# Side-chain changes in a nanobody against an Apple domain-containing protein

The starting design is a nanobody (VHH) modelled against an Apple domain-containing protein from Eubacteriales. Its CDR2 loop lies against a mostly helical surface of the target, while CDR3 reaches a neighbouring strand.

Target sequence, possibly one domain of the protein: METTEVLYTRNFTDLGPLQSAHVLQYALTTDPGCAFRYGVSVTVLQAGGRDTQSCRAICDTQEGTCRLLVFLWENAVEPCAVRGIVEDIRRAGLLPCGAEE

Starting nanobody: QVQLVESGGGMVQPGGSLRLSCAASGFTFSDATMSWVRRAPGKGPEWVSTILKTYGFYSYADSVKGRFTISRDNAKNTLYLQMNSLKPEDTALYYCTAFLNLMYGPNSDAEVYWGQGTQVTVSS

The predicted pose of the binder on its target:
């Protein structure tokens, strides 16, 4: 069964017209039918709704995927940016795990 | 006393180029994840690009991929946005933002700092 588990969050307060209050959630995804079963998902929650972007099935270990999640969380990576950043990390050979090419 | 000061905006014809700069002070620049966000007249903020503190990994909005390039110079405490092949729809006030890794605790509210913005106008 596929699963998504939120492991890290960041809370942002309202700063007026440029930044509404919102929450970023960083989740571990698991796709049991894949050799590289672990992935990452980033969700933004705000009063007007939510947006989620995921990079599923990209890592072969939970530990390595969690290190990637901490990295995304430390940098407050938003859903709109996560796919490009993870792809850039993969192209640089810096994913902290085995990965599908 | 975090300060972010954008510059390099101006008026340019479609197809033209501009280079935006953001001078940062009051924090350790190399510890910040930096972004460009723009606000067109009558619209809310639109994310443009982000460059991370570690290894300088980056990402772009689909609307600017292949035309815009984000970069940072940690020695000069400066963030850049090279904008090529500008279109009228790129007309906006462009803001520099900084995210600093804050203390973690049970109420882990984070702070993002914003500059004043620099105007980019693309028209004939």
């Amino acid at each position: 069964m596929e699963t998504t588990e939120v492991l890290y969050t960041r809370n942002f307060t309202d700063l007026g017209p440029l930044q509404s209050a919102h929450v970023l959630q960083y989740a571990l995804t698991t796709d049991p039918g894949c050799a590289f079963r672990y992935g990452v998902s980033v969700t933004v929650l705000q009063a007007g709704g939510r947006d989620t972007q995921s990079c599923r099935a990209i890592c072969d270990t939970q530990e390595g995927t969690c290190r990637l999640l901490v990295f995304l969380w430390e940098n407050a990576v938003e859903p709109c940016a996560v796919r490009g950043i993870v792809e850039d990390i993969r192209r640089a050979g810096l994913l902290p795990c085995g990965a599908e090419e | 006393q975090v300060q972010l000061v954008e510059s390099g905006g101006g008026m340019v014809q479609p197809g033209g180029s501009l280079r935006l700069s953001c001078a940062a002070s009051g924090f350790t620049f190399s510890d910040a994840t930096m972004s460009w966000v723009r606000r067109a007249p009558g619209k809310g903020p639109e994310w443009v690009s982000t460059i991370l503190k570690t290894y300088g990994f980056y990402s772009y909005a689909d609307s600017v991929k292949g035309r815009f390039t984000i970069s940072r110079d940690n020695a000069k405490n400066t963030l850049y946005l090279q904008m090529n092949s500008l279109k009228p729809e790129d007309t906006a006030l462009y803001y520099c933002t900084a995210f600093l890794n804050l203390m973690y605790g049970p109420n882990s509210d984070a702070e993002v700092y914003w500059g004043q913005g620099t105007q980019v106008t693309v028209s004939s």

Numbering runs sequentially along each chain and follows no antibody scheme. In CDR2, Leu52 and Phe57 cover a hydrophobic patch that includes target Phe71, Ile85 and Ile89. In CDR3, Phe99, Ala110 and Val112 gather around target Phe12. Framework Trp47 rests on target Cys80 and Ala81.

All structures, and the direction of every shift in binding, are computed predictions that no experiment has checked. Each trial alters the best design so far, called the reference, and is compared with it.

## Phe99 to Trp and Asp109 to Leu

Changing Phe99 to Trp and Asp109 to Leu is predicted to destabilize the complex severely. In the reference, Phe99 touches target Arg10, Phe12, Asn75 and Ala76, and Asp109 touches target Thr13. The variant cannot be placed reliably on the target, so crowding by the larger indole ring is only a possible explanation.

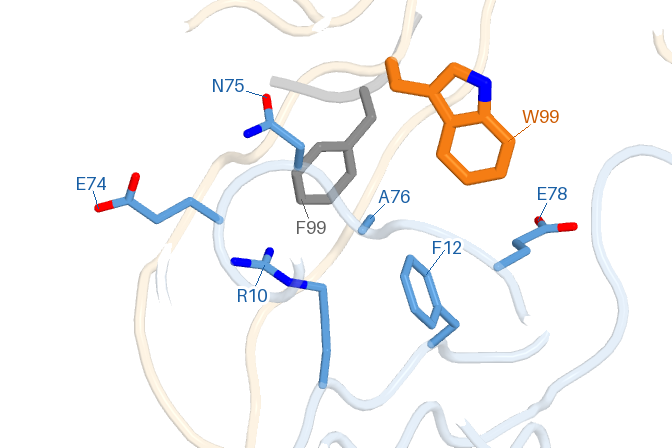
Phe99 to Trp, with the old side chain in gray, the new one in orange and target residues, including Arg10, Phe12 and Asn75, in blue. Each close-up shows one of several predicted models, with close polar atoms joined by dashes; the text follows the consensus of the predictions, so the two can differ.

## Val112 to Arg

The change of Val112 to Arg is expected to help greatly, and this variant becomes the reference. Arginine keeps valine's contact with target Phe12 and adds a salt bridge to target Glu78, while binder Thr33 gains a hydrogen bond to the backbone of target Asn75. The long side chain probably suits this site because its hydrocarbon stem can lie on the ring while its charged tip reaches the acid.

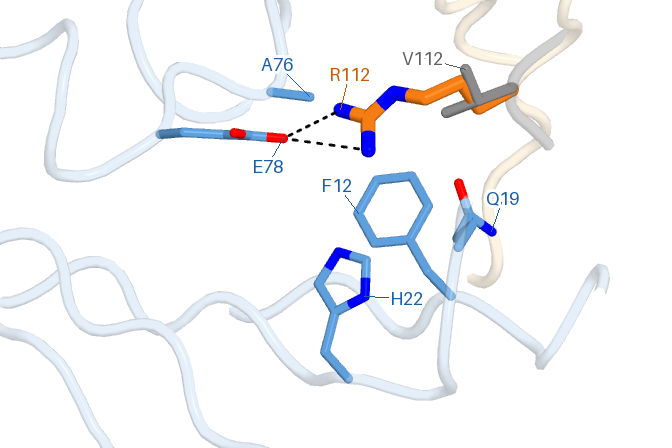
Val112 to Arg, shown with target Phe12, Gln19, His22 and Glu78.

## Leu52 to Phe and Asp109 to Thr

Together, Leu52 to Phe and Asp109 to Thr are expected to hurt badly. Leu52 sits among target Phe71, Asn75, Val77 and Ile85. Phenylalanine loses Val77, and binder Thr33 and Lys53 lose hydrogen bonds to target Asn75, suggesting that the rigid ring unsettles its neighbours. Asp109 only grazes the target and threonine makes no lasting contact, so position 52 is the likelier cause.

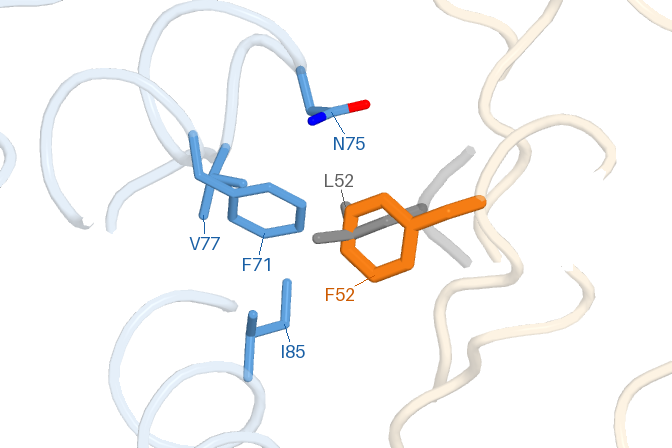
Leu52 to Phe among target Phe71, Asn75, Val77 and Ile85.

## Phe57 to Leu

On its own, Phe57 to Leu is predicted to destabilize the complex strongly. The CDR2 ring spans target Phe71, Asp88, Ile89 and Leu94, whereas leucine reaches only Phe71 and Ile89. The backbone hydrogen bond from binder Tyr58 to target Asp88 also disappears. Hydrophobicity alone seems insufficient on a patch this broad.

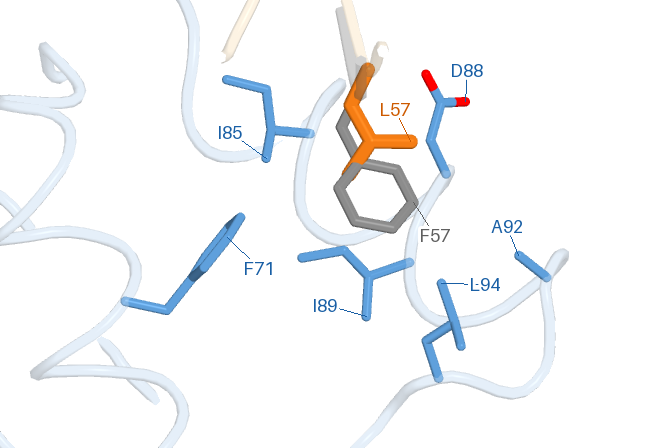
Phe57 to Leu beside target Phe71, Asp88, Ile89 and Leu94.

## Phe57 to Leu and Phe99 to Val

Pairing Phe57 to Leu with Phe99 to Val is expected to hurt, though less than the leucine alone. Leu57 shows the same reduced footprint. Val99 keeps target Phe12 and Ala76 but releases Arg10 and Asn75, and binder Asn101 now leans against that arginine. The milder penalty suggests that a smaller residue at 99 recovers part of the loss.

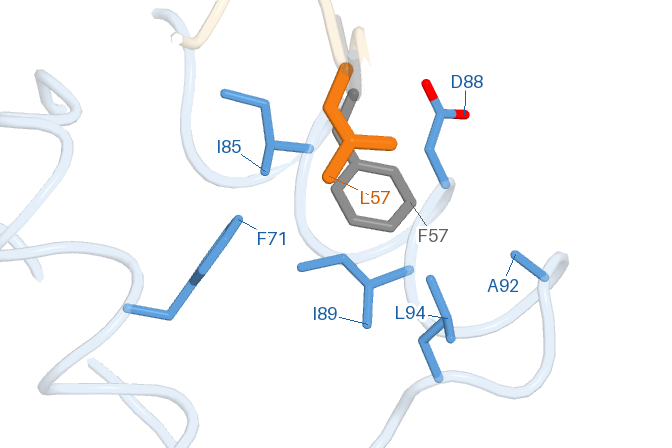
Phe57 to Leu in the paired variant, with target Phe71, Ile85 and Ile89.

## Tyr58 to Thr and Asp109 to Ser

The combination of Tyr58 to Thr and Asp109 to Ser is predicted to stabilize the complex, and both changes carry forward. Position 58 bonds to target Asp88 through its backbone before and after, and Ser109 has no persistent partner. The gains lie next door, where binder Phe57 reaches target Ile85 and binder Ser108 meets target Trp73. The loops may settle better, but neither change can be credited separately.

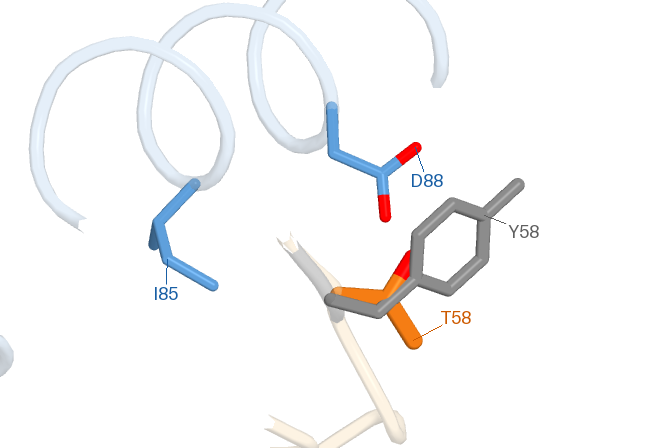
Tyr58 to Thr near target Ile85 and Asp88.

## Leu52 to Met

A large destabilization is predicted for Leu52 to Met. Methionine touches the same target residues as leucine, so its own contacts do not explain the result. Nearby, binder Thr33 and Lys53 lose hydrogen bonds to target Asn75, and binder Phe57 leaves target Ile85. Leucine's branched shape may support these neighbours better than a flexible chain does.

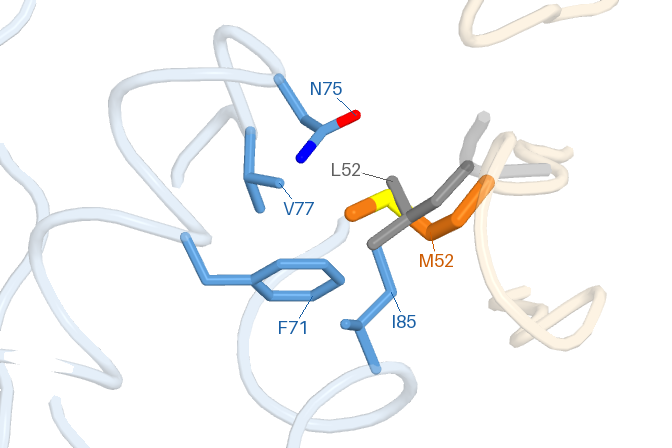
Leu52 to Met with target Phe71, Asn75, Val77 and Ile85.

## Phe99 to Thr and Met103 to Gly

Changing Phe99 to Thr and Met103 to Gly is expected to help, and the pair enters the reference. Thr99 retains only target Phe12. Gly103 forms a backbone hydrogen bond to target Arg10, where methionine had no stable contact. Target Asn75 gains hydrogen bonds from binder Thr54 while losing one from binder Thr33. Less bulk and a more pliable backbone plausibly let CDR3 fit more closely, although the trial does not separate these effects.

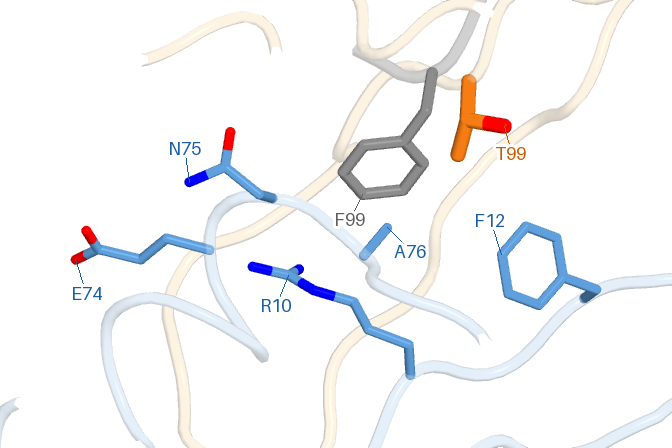
Phe99 to Thr beside target Arg10, Phe12, Asn75 and Ala76.

## Leu52 to Arg and Gly103 to Ile

With Leu52 to Arg and Gly103 to Ile, the complex is predicted to be far less stable. No dependable arrangement emerges, so new contacts cannot be read. Arginine would bring charge into leucine's largely hydrophobic site, and isoleucine could restrict the backbone that bonds to target Arg10. Either might be responsible.

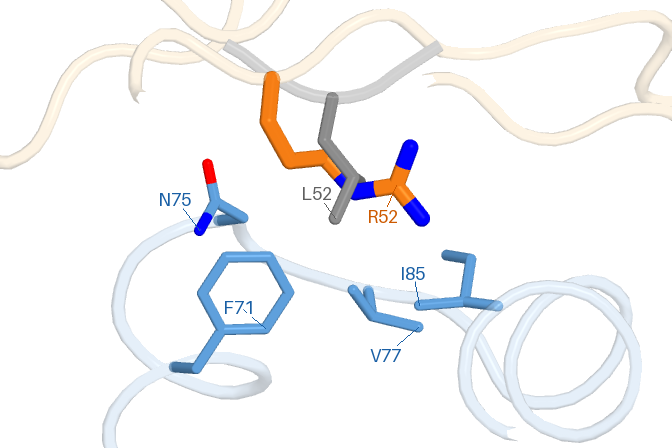
Leu52 to Arg, drawn with target Phe71, Asn75, Val77 and Ile85.

## Asn101 to His and Pro106 to Ile

The CDR3 changes Asn101 to His and Pro106 to Ile are expected to hurt. Histidine preserves asparagine's hydrogen bonds to target Arg10 and Glu74. Isoleucine, like proline, rests on target Tyr8 and pairs with the backbone of target Thr9. Beyond a lost hydrogen bond between binder Thr54 and target Asn75, the contacts explain little, though proline's rigidity may matter.

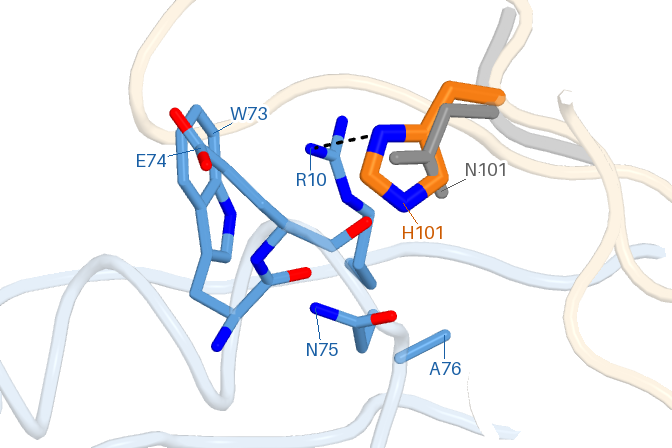
Asn101 to His near target Arg10, Trp73 and Glu74.

## Leu52 to Asn and Thr58 to Ser

Leu52 to Asn, combined with Thr58 to Ser, is predicted to destabilize the complex greatly. The polar Asn52 loses target Val77 and Ile85, which probably leaves that hydrophobic surface poorly covered. Ser58 merely brushes target Asp88, without the former backbone hydrogen bond. A new salt bridge from binder Lys65 to that aspartate evidently does not compensate.

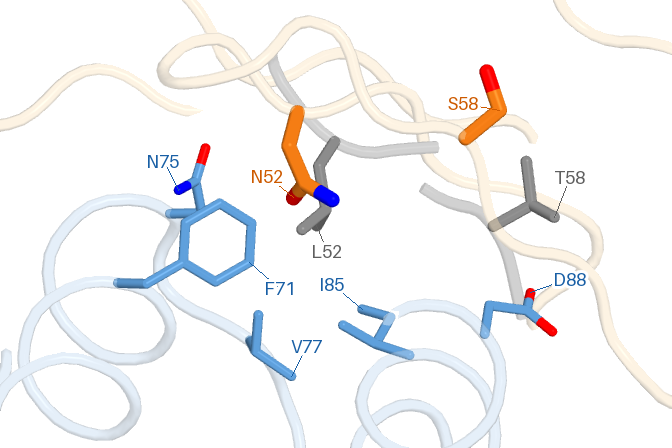
Leu52 to Asn and Thr58 to Ser with target Phe71, Val77, Ile85 and Asp88.

## Thr58 to Ala and Ser59 to Arg

Substituting Thr58 to Ala and Ser59 to Arg is expected to hurt a great deal. Arg59 gains a salt bridge to target Asp88 but gives up serine's hydrogen bond to the backbone of target Ala81. Position 58 loses its bond to Asp88, and binder Trp47 parts from Ala81. The helix surface at target Ala81 and Gly84 may lie too close to accommodate a large side chain.

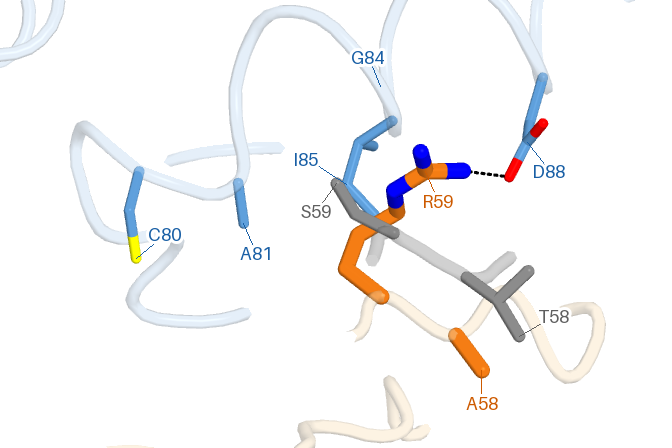
Ser59 to Arg and Thr58 to Ala beside target Ala81, Gly84 and Asp88.

## Phe57 to Arg and Pro106 to Leu

Destabilization is predicted for Phe57 to Arg with Pro106 to Leu. Arg57 forms a salt bridge with target Asp88 and still touches Ile85 and Ile89, but abandons Phe71 and Leu94. Leu106 keeps proline's contacts, while binder Asn101 loses its hydrogen bond to target Arg10. The charge pair may be an incomplete replacement for aromatic coverage, although the loss of proline could also contribute.

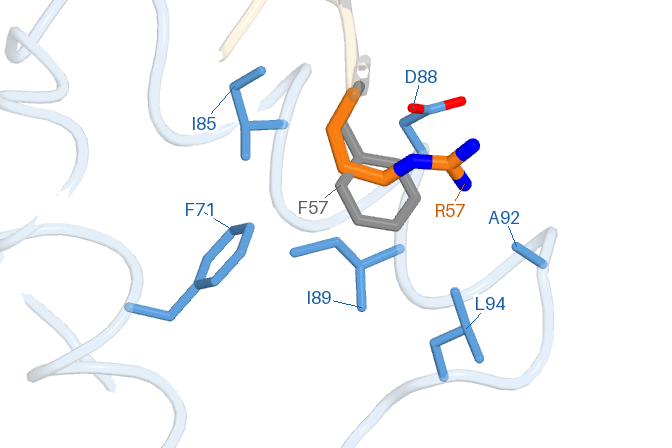
Phe57 to Arg among target Phe71, Asp88, Ile89 and Leu94.

## Ser59 to Ile and Ser108 to Leu

The changes Ser59 to Ile and Ser108 to Leu are expected to hurt severely. Ile59 lacks the hydroxyl that bonds to target Ala81 and also loses target Gly84. Leu108 touches target Trp73 but no longer pairs with the backbone of target Asn11. At both sites, hydrophobic bulk appears a poor exchange for a hydrogen bond, though their shares are unknown.

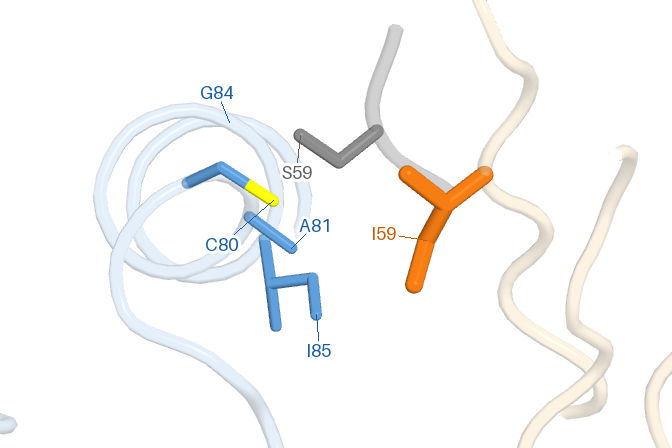
Ser59 to Ile with target Cys80, Ala81, Gly84 and Ile85.

## Phe57 to Thr and Thr99 to Tyr

A variant carrying Phe57 to Thr and Thr99 to Tyr is predicted to form a much less stable complex. Of the broad patch under the ring, Thr57 retains only target Ile85. Tyr99 adds contact with target Ala76 and a hydrogen bond to target Glu78, but binder Thr54 and Thr58 lose their bonds to target Asn75 and Asp88, respectively. Losing the ring at 57 is a likely cause, consistent with the other replacements there.

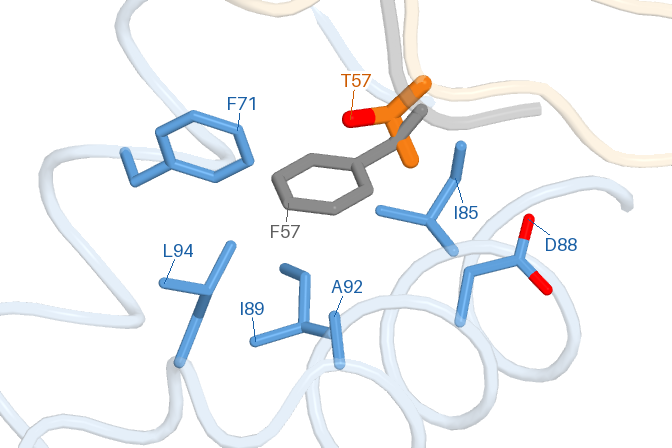
Phe57 to Thr near target Phe71, Ile85, Ile89 and Leu94.

## Ala110 to Ser and Arg112 to Lys

Ala110 to Ser with Arg112 to Lys is expected to make little difference, and the reference stands. Ser110 keeps alanine's backbone pairing with target Asn11 and its contact with target Phe12. Lys112 preserves the Phe12 contact and the salt bridge to target Glu78, but lacks arginine's hydrogen bonds to target Gln19 and His22. Charge and reach therefore seem more important than those bonds.

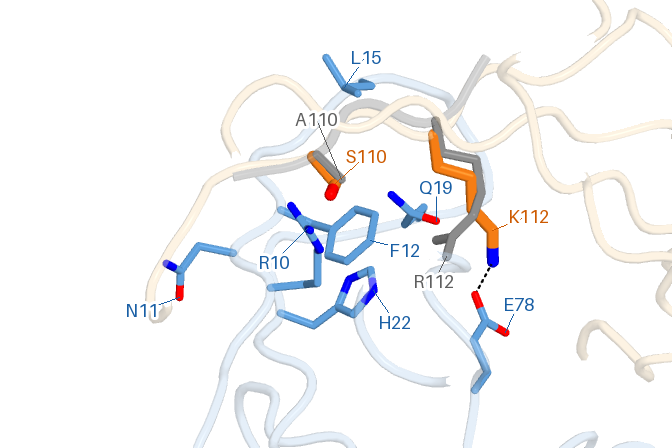
Arg112 to Lys and Ala110 to Ser with target Asn11, Phe12, Gln19, His22 and Glu78.

## The best design and what the target favors

The best design combines Tyr58 to Thr, Phe99 to Thr, Met103 to Gly, Asp109 to Ser and Val112 to Arg. It is predicted to form a far more stable complex than the start, with a confidently modelled interface.

Final nanobody: QVQLVESGGGMVQPGGSLRLSCAASGFTFSDATMSWVRRAPGKGPEWVSTILKTYGFTSYADSVKGRFTISRDNAKNTLYLQMNSLKPEDTALYYCTATLNLGYGPNSSAERYWGQGTQVTVSS

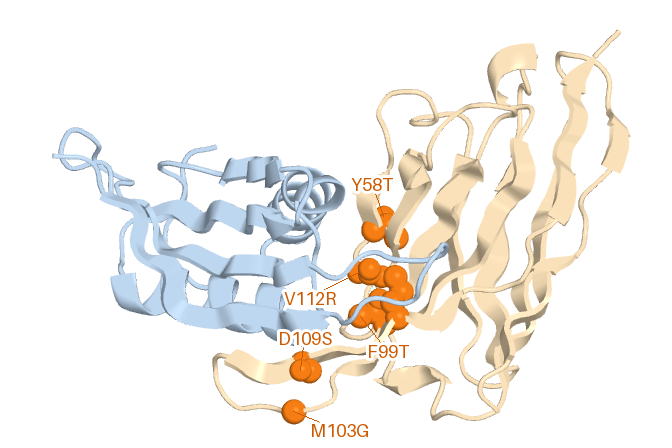
The whole final complex, with the target in pale blue, the binder in pale orange and side chains that differ from the start as orange spheres.

Against the target's helices, the predictions favor a closely fitted CDR2: leucine at 52 for the site around target Val77 and Ile85, a broad aromatic ring at 57 spanning target Phe71 and Leu94, and a small hydroxyl at 59 for the backbone of target Ala81. Binder position 58 contributes through its backbone, and threonine there preserves the bond to target Asp88.

In CDR3, they favor a long, positive side chain at 112 that lies on target Phe12 and reaches target Glu78, the only gain traced to a lone change in the best design. Small residues at binder positions 99 and 103 are favored as a pair, alongside Asn101, Pro106 and backbone pairing with target Thr9 and Asn11.

The predictions disfavor reshaping binder Leu52 or making it polar, removing the ring at 57 and, on the evidence of paired changes, enlarging Ser59. A new salt bridge to target Asp88 is not expected to repay the loss of close packing and existing hydrogen bonds.